# Fitting a minibinder to a YsiA C-terminal domain

A helical protein surface that mixes hydrocarbon with charge poses a problem of balance. A binder must cover the nonpolar side chains while leaving the polar groups with water or suitable partners. Here the target is a transcription regulator YsiA C-terminal domain-containing protein from Desulfitibacter, and the binder is a 92-residue minibinder that meets it with three helices.

Target sequence: MQSFPEDTPASDILISLVEKIAYIITNFIGFEAMKIIYEVQITRTVDTSALLSYNRDVYKLFNEVITLGVQQGEFYKKMPIDTIAKHFIIALRGLTYEWCIRYPDFDLKLHVLEHFKILLTGIRRQENHSFMSE

Starting binder: SSEDDEGLSPSQKIERKIDRLFDFVQKELKKISKSAIDKFEKKLNKVLRLRALVSDDPDNEEIQEELEEAQEEQQDYFDKNLSKLKYFFINP

Folding the sequences together gives this model.
């Protein structure tokens, strides 16, 4: 039994965050713009050396959510929090690329949620299995 | 103060940051028209085509000048009309 009445679990916040990102990609950015984003980055035809605030803000949000989960005792700190956050962000970028490749036959929201549930099992702190008589 | 922390839990502070960021992003992205994206794609394809021509004929100064002009046009168009897409680029 957990005490959740005052604070949302970090895992729920993380899932909500990636749902919102998937929603923005599919409903506001769209396939054509997302294709350009990848093409520009791969071809390097445009100077984007100025660090963009959204990418930093999203990156910081992932770090904050992971930090919260460690502080709540929900996540096990297996590695630096920044490294954990990068794993989630890289997975999201790879799934978004897959969405572009398979467009329109890939449900980005569904695959992001399924993938992130798997990633979360890798950092969730399991409560002690009391095999012993406590 | 718009940043009032009265009684907000740690998770509520983060959730508020998420909501504020996504409200901002949705507003900014609605300003980008499909026409602007289509025009940029044409400029991108022109740059790629000219790069291929330079690679095939590297001593051709005329093609090199065309490439430089196309690169400047693409950059200027991006900075003016599509700068909000920079929010989603990975810094290489």
């Amino acid at each position: 039994m957990q005490s959740f009445p005052e604070d949302t679990p970090a895992s729920d916040i993380l899932i909500s965050l990636v749902e919102k990102i998937a929603y923005i990609i599919t409903n506001f950015i769209g396939f054509e713009a997302m294709k350009i984003i990848y093409e520009v980055q791969i071809t390097r035809t445009v100077d984007t050396s100025a660090l963009l605030s959204y990418n930093r803000d999203v990156y910081k949000l992932f770090n904050e959510v992971i930090t919260l989960g460690v502080q709540q005792g929900e996540f096990y700190k297996k590695m630096p929090i920044d490294t954990i956050a990068k794993h989630f962000i890289i997975a999201l970028r790879g799934l978004t690329y897959e969405w572009c490749i398979r467009y329109p036959d890939f449900d980005l929201k569904l695959h992001v949620l399924e993938h992130f549930k798997i990633l979360l099992t890798g950092i969730r702190r399991q409560e002690n299995h009391s095999f012993m008589s406590e | 103060s718009s940043e009032d922390d009265e009684g907000l839990s740690p998770s509520q502070k983060i959730e508020r940051k998420i909501d504020r960021l996504f409200d901002f992003v949705q507003k900014e992205l609605k300003k980008i028209s499909k026409s602007a994206i289509d025009k940029f794609e044409k400029k991108l394809n022109k740059v790629l085509r000219l790069r291929a021509l330079v690679s095939d004929d590297p001593d051709n100064e005329e093609i090199q000048e065309e490439l430089e002009e196309a690169q400047e046009e693409q950059q200027d168009y991006f900075d003016k009309n599509l700068s909000k897409l920079k929010y989603f680029f990975i810094n290489p």

All structures and outcomes here come from model predictions rather than experiments. Each trial makes one or more swaps in the binder and is compared with the parent sequence, the best design up to that point.

## Helices 2 and 3 near target Thr45

Trial 1 combines p.Gln74Arg and p.Phe89Arg, both in helix 3, and is predicted to weaken binding. Arg74 keeps the hydrogen bond to target Thr45 and adds a salt bridge to Glu39, but leaves Val46. Arg89 gains a hydrogen bond to target Thr48 while giving up the ring's contacts with Ile37 and Val40. The new polar bonds may not repay the lost nonpolar cover, though neither swap is tested alone.

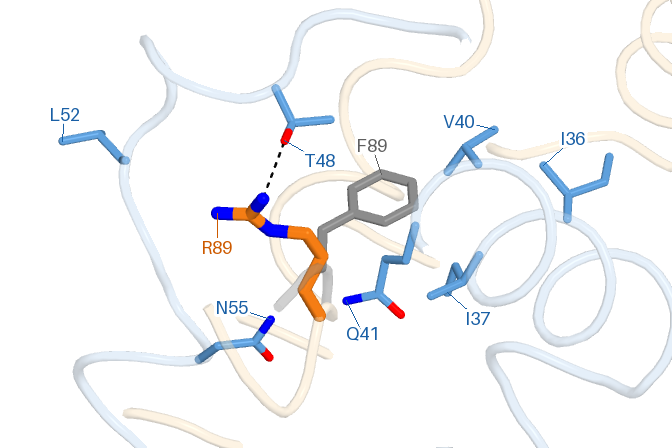
The p.Phe89Arg swap near target Ile37, Val40, Gln41 and Thr48, with the old side chain gray, the new one orange and target residues blue. Each close-up shows one of several predicted models, with close polar atoms joined by dashes; the text follows the consensus of the predictions, so the two can differ.

In trial 2, p.Leu48Ala in helix 2 is predicted to leave binding about the same. Leucine rests against target Thr43, whereas alanine makes no lasting contact. Binder Phe78 meanwhile picks up target Thr48, and Gln75 picks up Val46. The leucine's contact seems dispensable, or is offset by these gains, and the parent sequence stays.

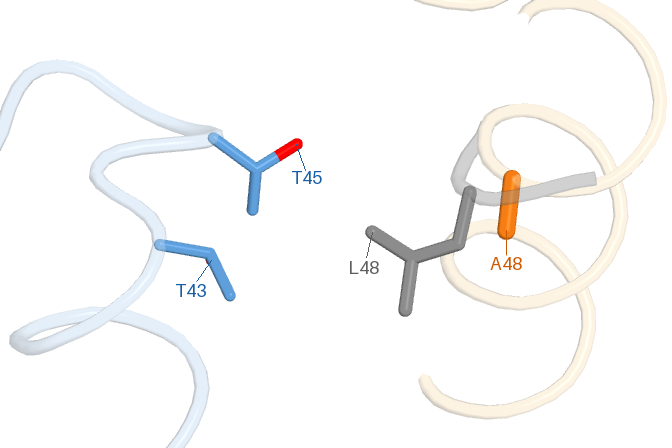
The p.Leu48Ala swap beside target Thr43 and Thr45.

## The start of helix 1 and the end of helix 3

Trial 3 introduces p.Ser11Asp near the start of helix 1, with little predicted effect on binding. Serine hydrogen-bonds to target Asp7 and the backbone of Thr8. Aspartate keeps the Thr8 bond but loses those to Asp7, and sets one negative charge near another. Water around this loop may soften the repulsion. The swap is not kept.

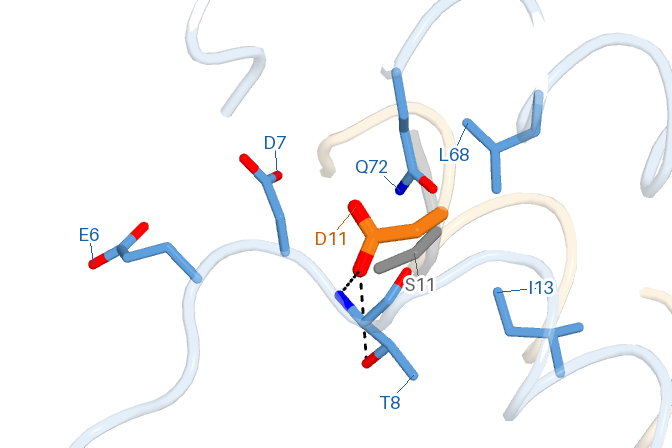
The p.Ser11Asp swap near target Asp7 and Thr8.

With p.Phe89Tyr, trial 4 is predicted to leave binding essentially unchanged. Phenylalanine touches target Ile37, Val40, Gln41 and Thr48, and its backbone bonds to Asn55. Tyrosine lies against Gln41 and Leu52 instead, while neighboring binder Ile90 gains a backbone hydrogen bond to target Arg93. The rearrangement appears to be an even trade, so phenylalanine remains.

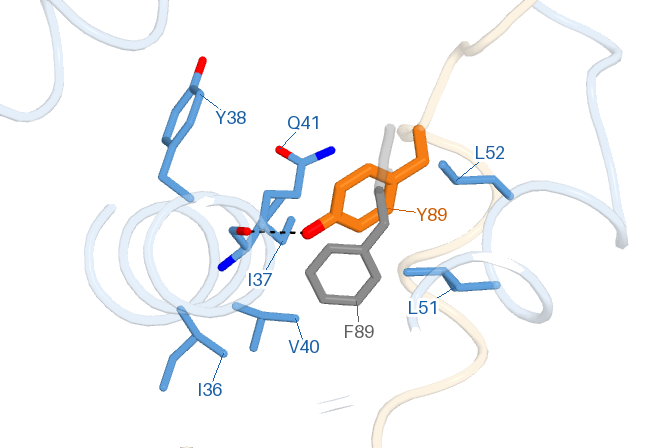
The p.Phe89Tyr swap among target Ile37, Val40, Gln41 and Leu52.

## Helix 2 beside target Ile36

Trial 5 makes p.Glu41Ala in helix 2, which is predicted to strengthen binding. Glutamate forms a salt bridge with target Lys35, but also sits near the like charges of Glu32 and Glu39. Alanine removes both attraction and repulsion, and sets its methyl group against target Ile36. A salt bridge in such acidic surroundings is probably worth less than a small nonpolar contact. Ala41 enters the parent sequence.

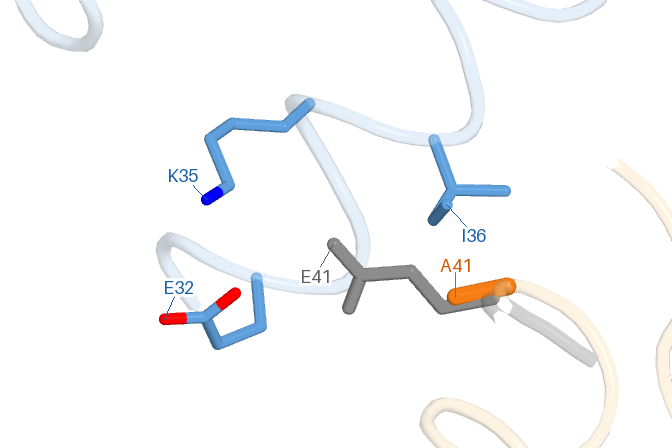
The p.Glu41Ala swap near target Glu32, Lys35 and Ile36.

## Helix 1 and the binder's C-terminal end

Binding is predicted to weaken with p.Ser11Leu in trial 6. Leucine reaches target Glu6, Ala10, Ile13 and Leu68, but serine's hydrogen bonds to Asp7 and the Thr8 backbone disappear. Since aspartate keeps the Thr8 bond and is tolerated, a polar connection to this loop may matter more than added hydrocarbon.

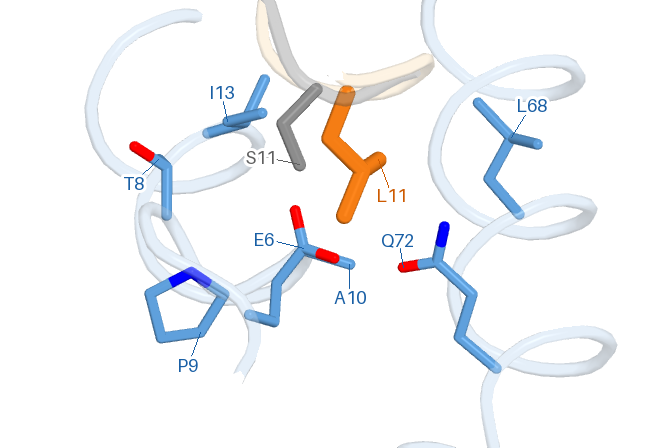
The p.Ser11Leu swap near target Thr8, Ala10, Ile13 and Leu68.

Trial 7 pairs p.Leu21Ala in helix 1 with p.Phe89Asn and is predicted to impair binding. Leu21 only grazes target Asp57, Val58 and Leu61, and alanine retains just a faint contact with Leu61. Asn89 merely brushes target Gln41 and Asn55, where phenylalanine lies against Ile37, Gln41 and Leu51. Both swaps remove nonpolar bulk, and either could account for the loss.

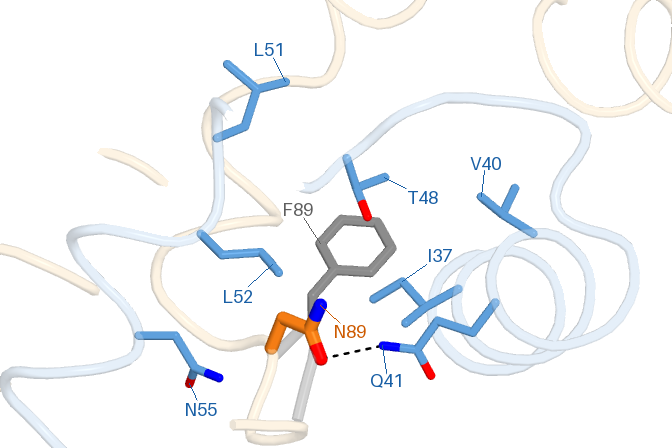
The p.Phe89Asn swap near target Ile37, Gln41, Leu51 and Asn55.

Together, p.Phe89Leu and p.Pro92Asn in trial 8 are predicted to weaken binding. Leu89 still meets target Ile37 and Gln41, but exchanges Leu51 for Thr48 and loses the backbone bond to Asn55. At the binder's last position, proline touches target Tyr59, while asparagine finds no consistent partner. The cost could come from the missing aromatic ring, a looser tail or both.

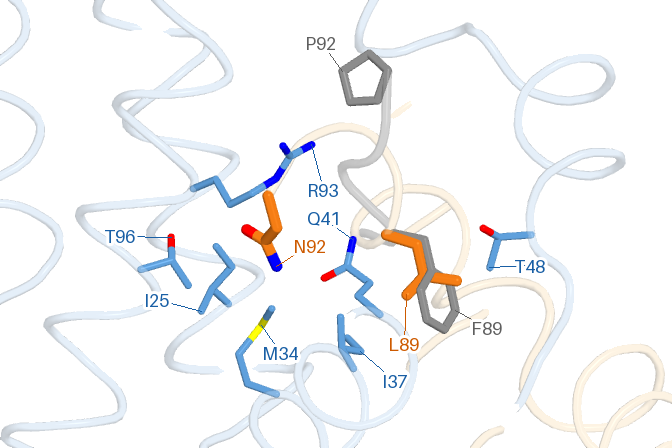
The p.Phe89Leu and p.Pro92Asn swaps, with target Ile37, Gln41, Thr48 and Arg93.

Trial 9 tests p.Gln26Phe in helix 1 and is predicted to impair binding. Glutamine spans target Ile24 and Phe28, while phenylalanine touches only Phe28. Although an aromatic pair can be favorable, the rigid ring may fit this spot less well than a flexible chain that reaches both neighbors.

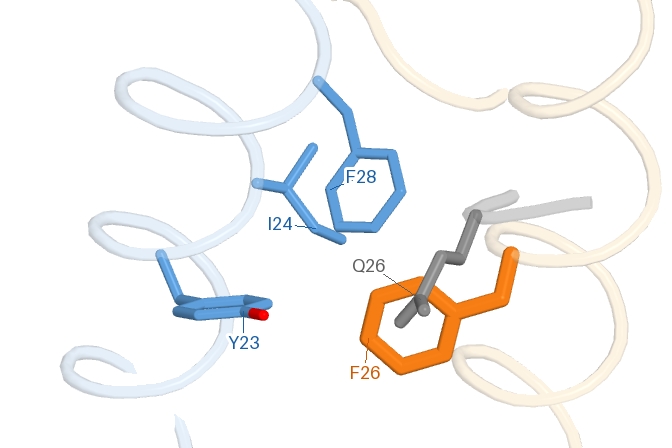
The p.Gln26Phe swap near target Tyr23, Ile24 and Phe28.

## The contact with target Ile36

In trial 10, p.Ala41Ser is predicted to weaken binding. Alanine's contact with target Ile36 fades to a light touch with serine. The hydroxyl is a poor partner for isoleucine, and serine also favors helices less. Taken with the glutamate result, this suggests that the position benefits from nonpolar character as well as from losing its charge.

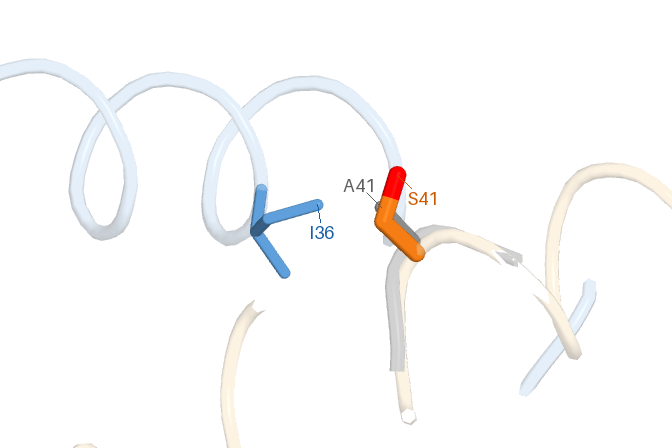
The p.Ala41Ser swap beside target Ile36.

## Helix 1 along target Asp57 to Gln72

Trial 11 joins p.Ser11Asn with p.Leu21Tyr, and the pair is predicted to improve binding. Asparagine gives up serine's bonds to target Asp7 but keeps the one to the Thr8 backbone, adding a hydrogen bond to Gln72 and contact with Leu68. Tyrosine settles against target Asp57, Val58 and Leu61, which leucine only skims. A polar bridge and a better-filled surface are both plausible contributors, but their shares cannot be separated. Both swaps join Ala41 in the parent sequence.

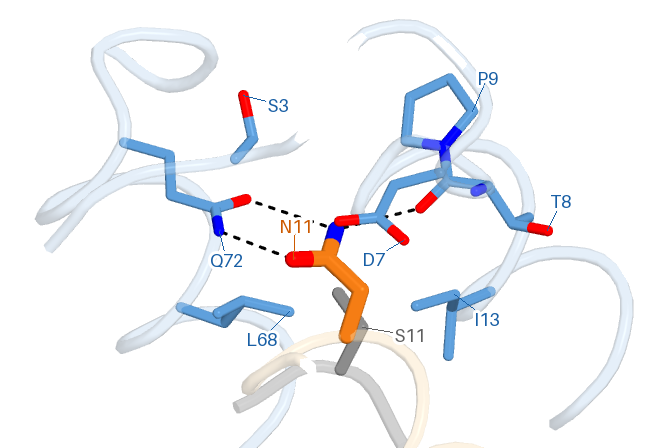
The p.Ser11Asn swap among target Asp7, Thr8, Leu68 and Gln72.

## The tail and the helix faces

The p.Asn91Pro swap of trial 12, in the binder's tail, is predicted to impair binding. Asparagine rests against target Leu92, whereas proline only brushes Gln41, Leu52 and Arg93. Contacts along binder helix 2 also shift. Proline's restricted backbone may keep the tail from lying comfortably on the target.

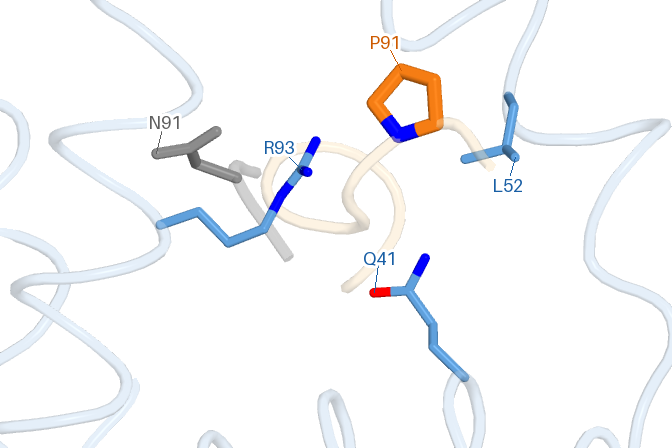
The p.Asn91Pro swap near target Gln41, Leu52 and Arg93, with the old binder laid onto the new pose.

No appreciable change in binding is predicted for p.Glu15Met in trial 13. Both side chains reach from helix 1 to target Thr8 and Ile13, but only glutamate hydrogen-bonds to Thr8. That bond may be worth little, or methionine's nonpolar contact may make up for it. Glutamate stays.

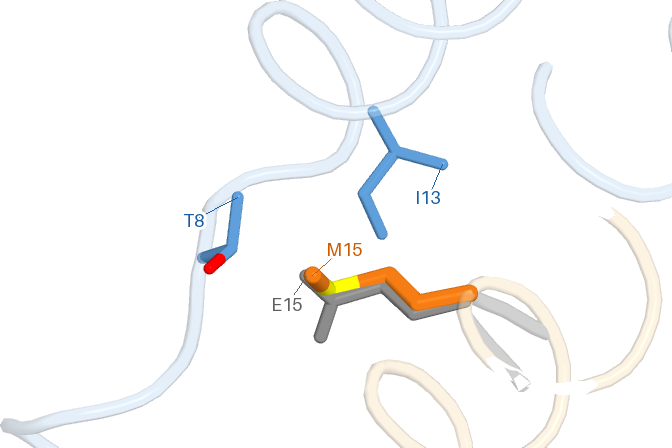
The p.Glu15Met swap beside target Thr8 and Ile13.

Trial 14 places p.Ile37Thr in helix 2 and is predicted to weaken binding. Threonine keeps isoleucine's contacts with target Ala33 and Ile36 and adds Glu32, so the list of partners alone does not explain the result. A smaller, more polar side chain may cover this patch less well. Binder Leu44 also loses contact with target Val40.

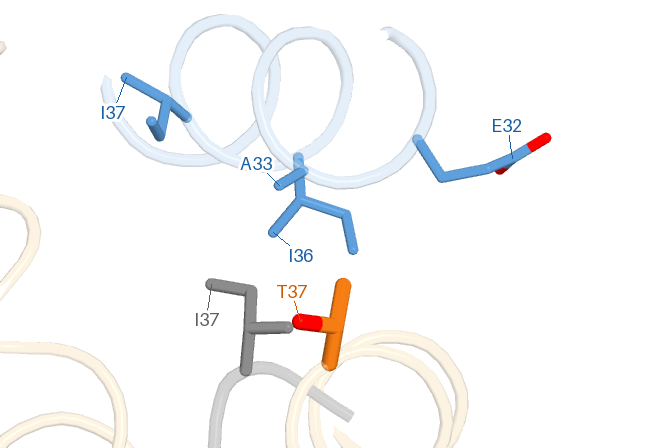
The p.Ile37Thr swap near target Glu32, Ala33 and Ile36.

Trial 15 repeats p.Phe89Tyr on the current parent sequence, where it is predicted to impair binding. Phenylalanine sits against target Ile37, Gln41 and Leu51, but tyrosine leaves them and makes only glancing contact with Asn55. In trial 4, tyrosine finds a substitute resting place, which it apparently lacks here. Tolerance of the hydroxyl seems to depend on the rest of the binder.

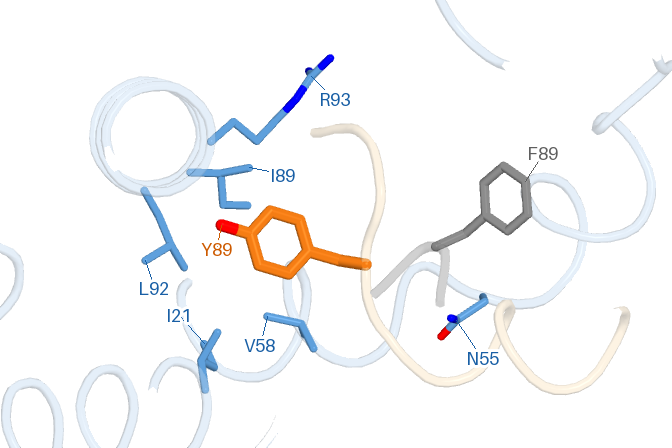
The p.Phe89Tyr swap near target Asn55, Val58 and Leu92, with the old binder laid onto the new pose.

For p.Ile14Leu in helix 1, trial 16 is predicted to leave binding much as it is. Leucine preserves the contacts with target Glu64 and Leu68 and adds Val65. The site seems to accept either branching pattern, and isoleucine is retained.

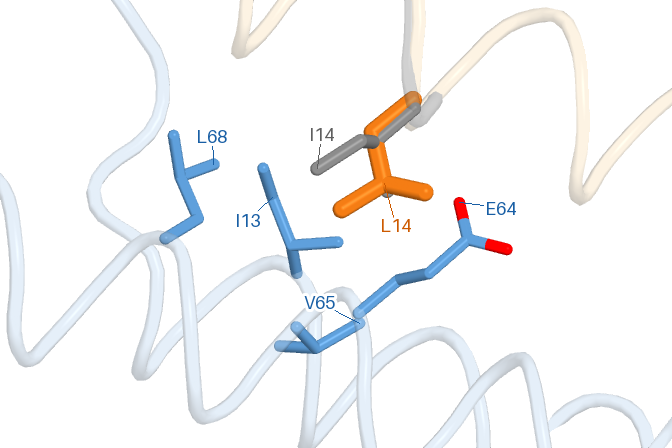
The p.Ile14Leu swap against target Glu64, Val65 and Leu68.

Trial 17 combines p.Ile37Thr with p.Pro92Asn and is predicted to weaken binding. Thr37 keeps target Ala33 but loses Ile36, as does binder Ala41. Proline's backbone hydrogen bond to target Arg93 gives way to a faint contact from asparagine. Because the threonine is unfavorable alone, this result does not establish a separate cost for Asn92.

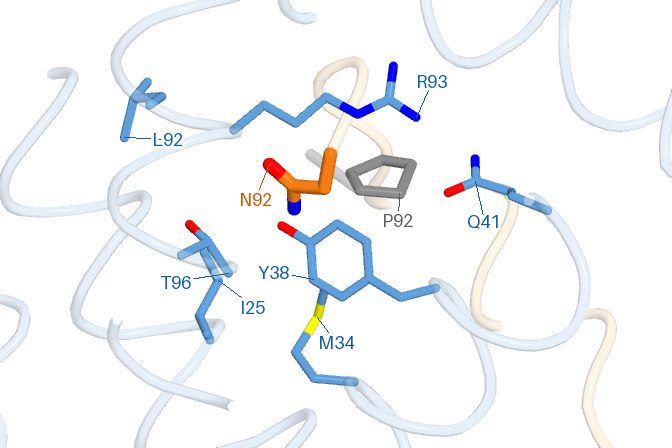
The p.Pro92Asn swap near target Leu92, Arg93 and Thr96.

## The resulting interface

The best design comes from trial 11 and carries p.Ser11Asn, p.Leu21Tyr and p.Glu41Ala. It is predicted to bind far better than the starting binder, and its interface is modelled with confidence.

Final binder: SSEDDEGLSPNQKIERKIDRYFDFVQKELKKISKSAIDKFAKKLNKVLRLRALVSDDPDNEEIQEELEEAQEEQQDYFDKNLSKLKYFFINP

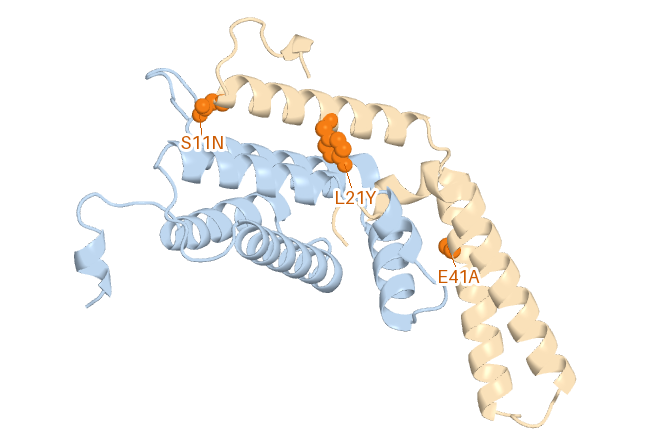
The whole final complex, with the target pale blue, the binder pale orange and side chains that differ from the start as orange spheres.

## What this target wants

The predictions favor nonpolar cover over the target's helices, with polar bonds at the margins. In helix 1, binder Ile14, Ile18 and Phe22 cover target Leu68, Leu61, Leu17 and Ile21, while Lys17 and Asp19 form salt bridges with target Glu64 and Lys20. Of these binder positions, only 14 is varied, and leucine serves equally well there.

Binder position 11 favors a small polar side chain that bonds to the target Thr8 backbone. Asparagine there is favored as a pair with Tyr21, whose ring covers target Val58 and Leu61. At position 26, flexible glutamine is preferred to phenylalanine.

Around target Ile36, the predictions favor isoleucine at binder position 37 and a small nonpolar alanine at 41. At 89, phenylalanine is the most dependable residue tried against target Ile37, Gln41 and Leu51. Binder positions 15 and 48 appear more forgiving.

The predictions argue against glutamate at 41 near the target's acidic residues, hydroxyls at 37 or 41, leucine at 11 and proline at 91. They also discourage replacing Phe89, although apart from tyrosine its substitutes are tested only alongside other swaps.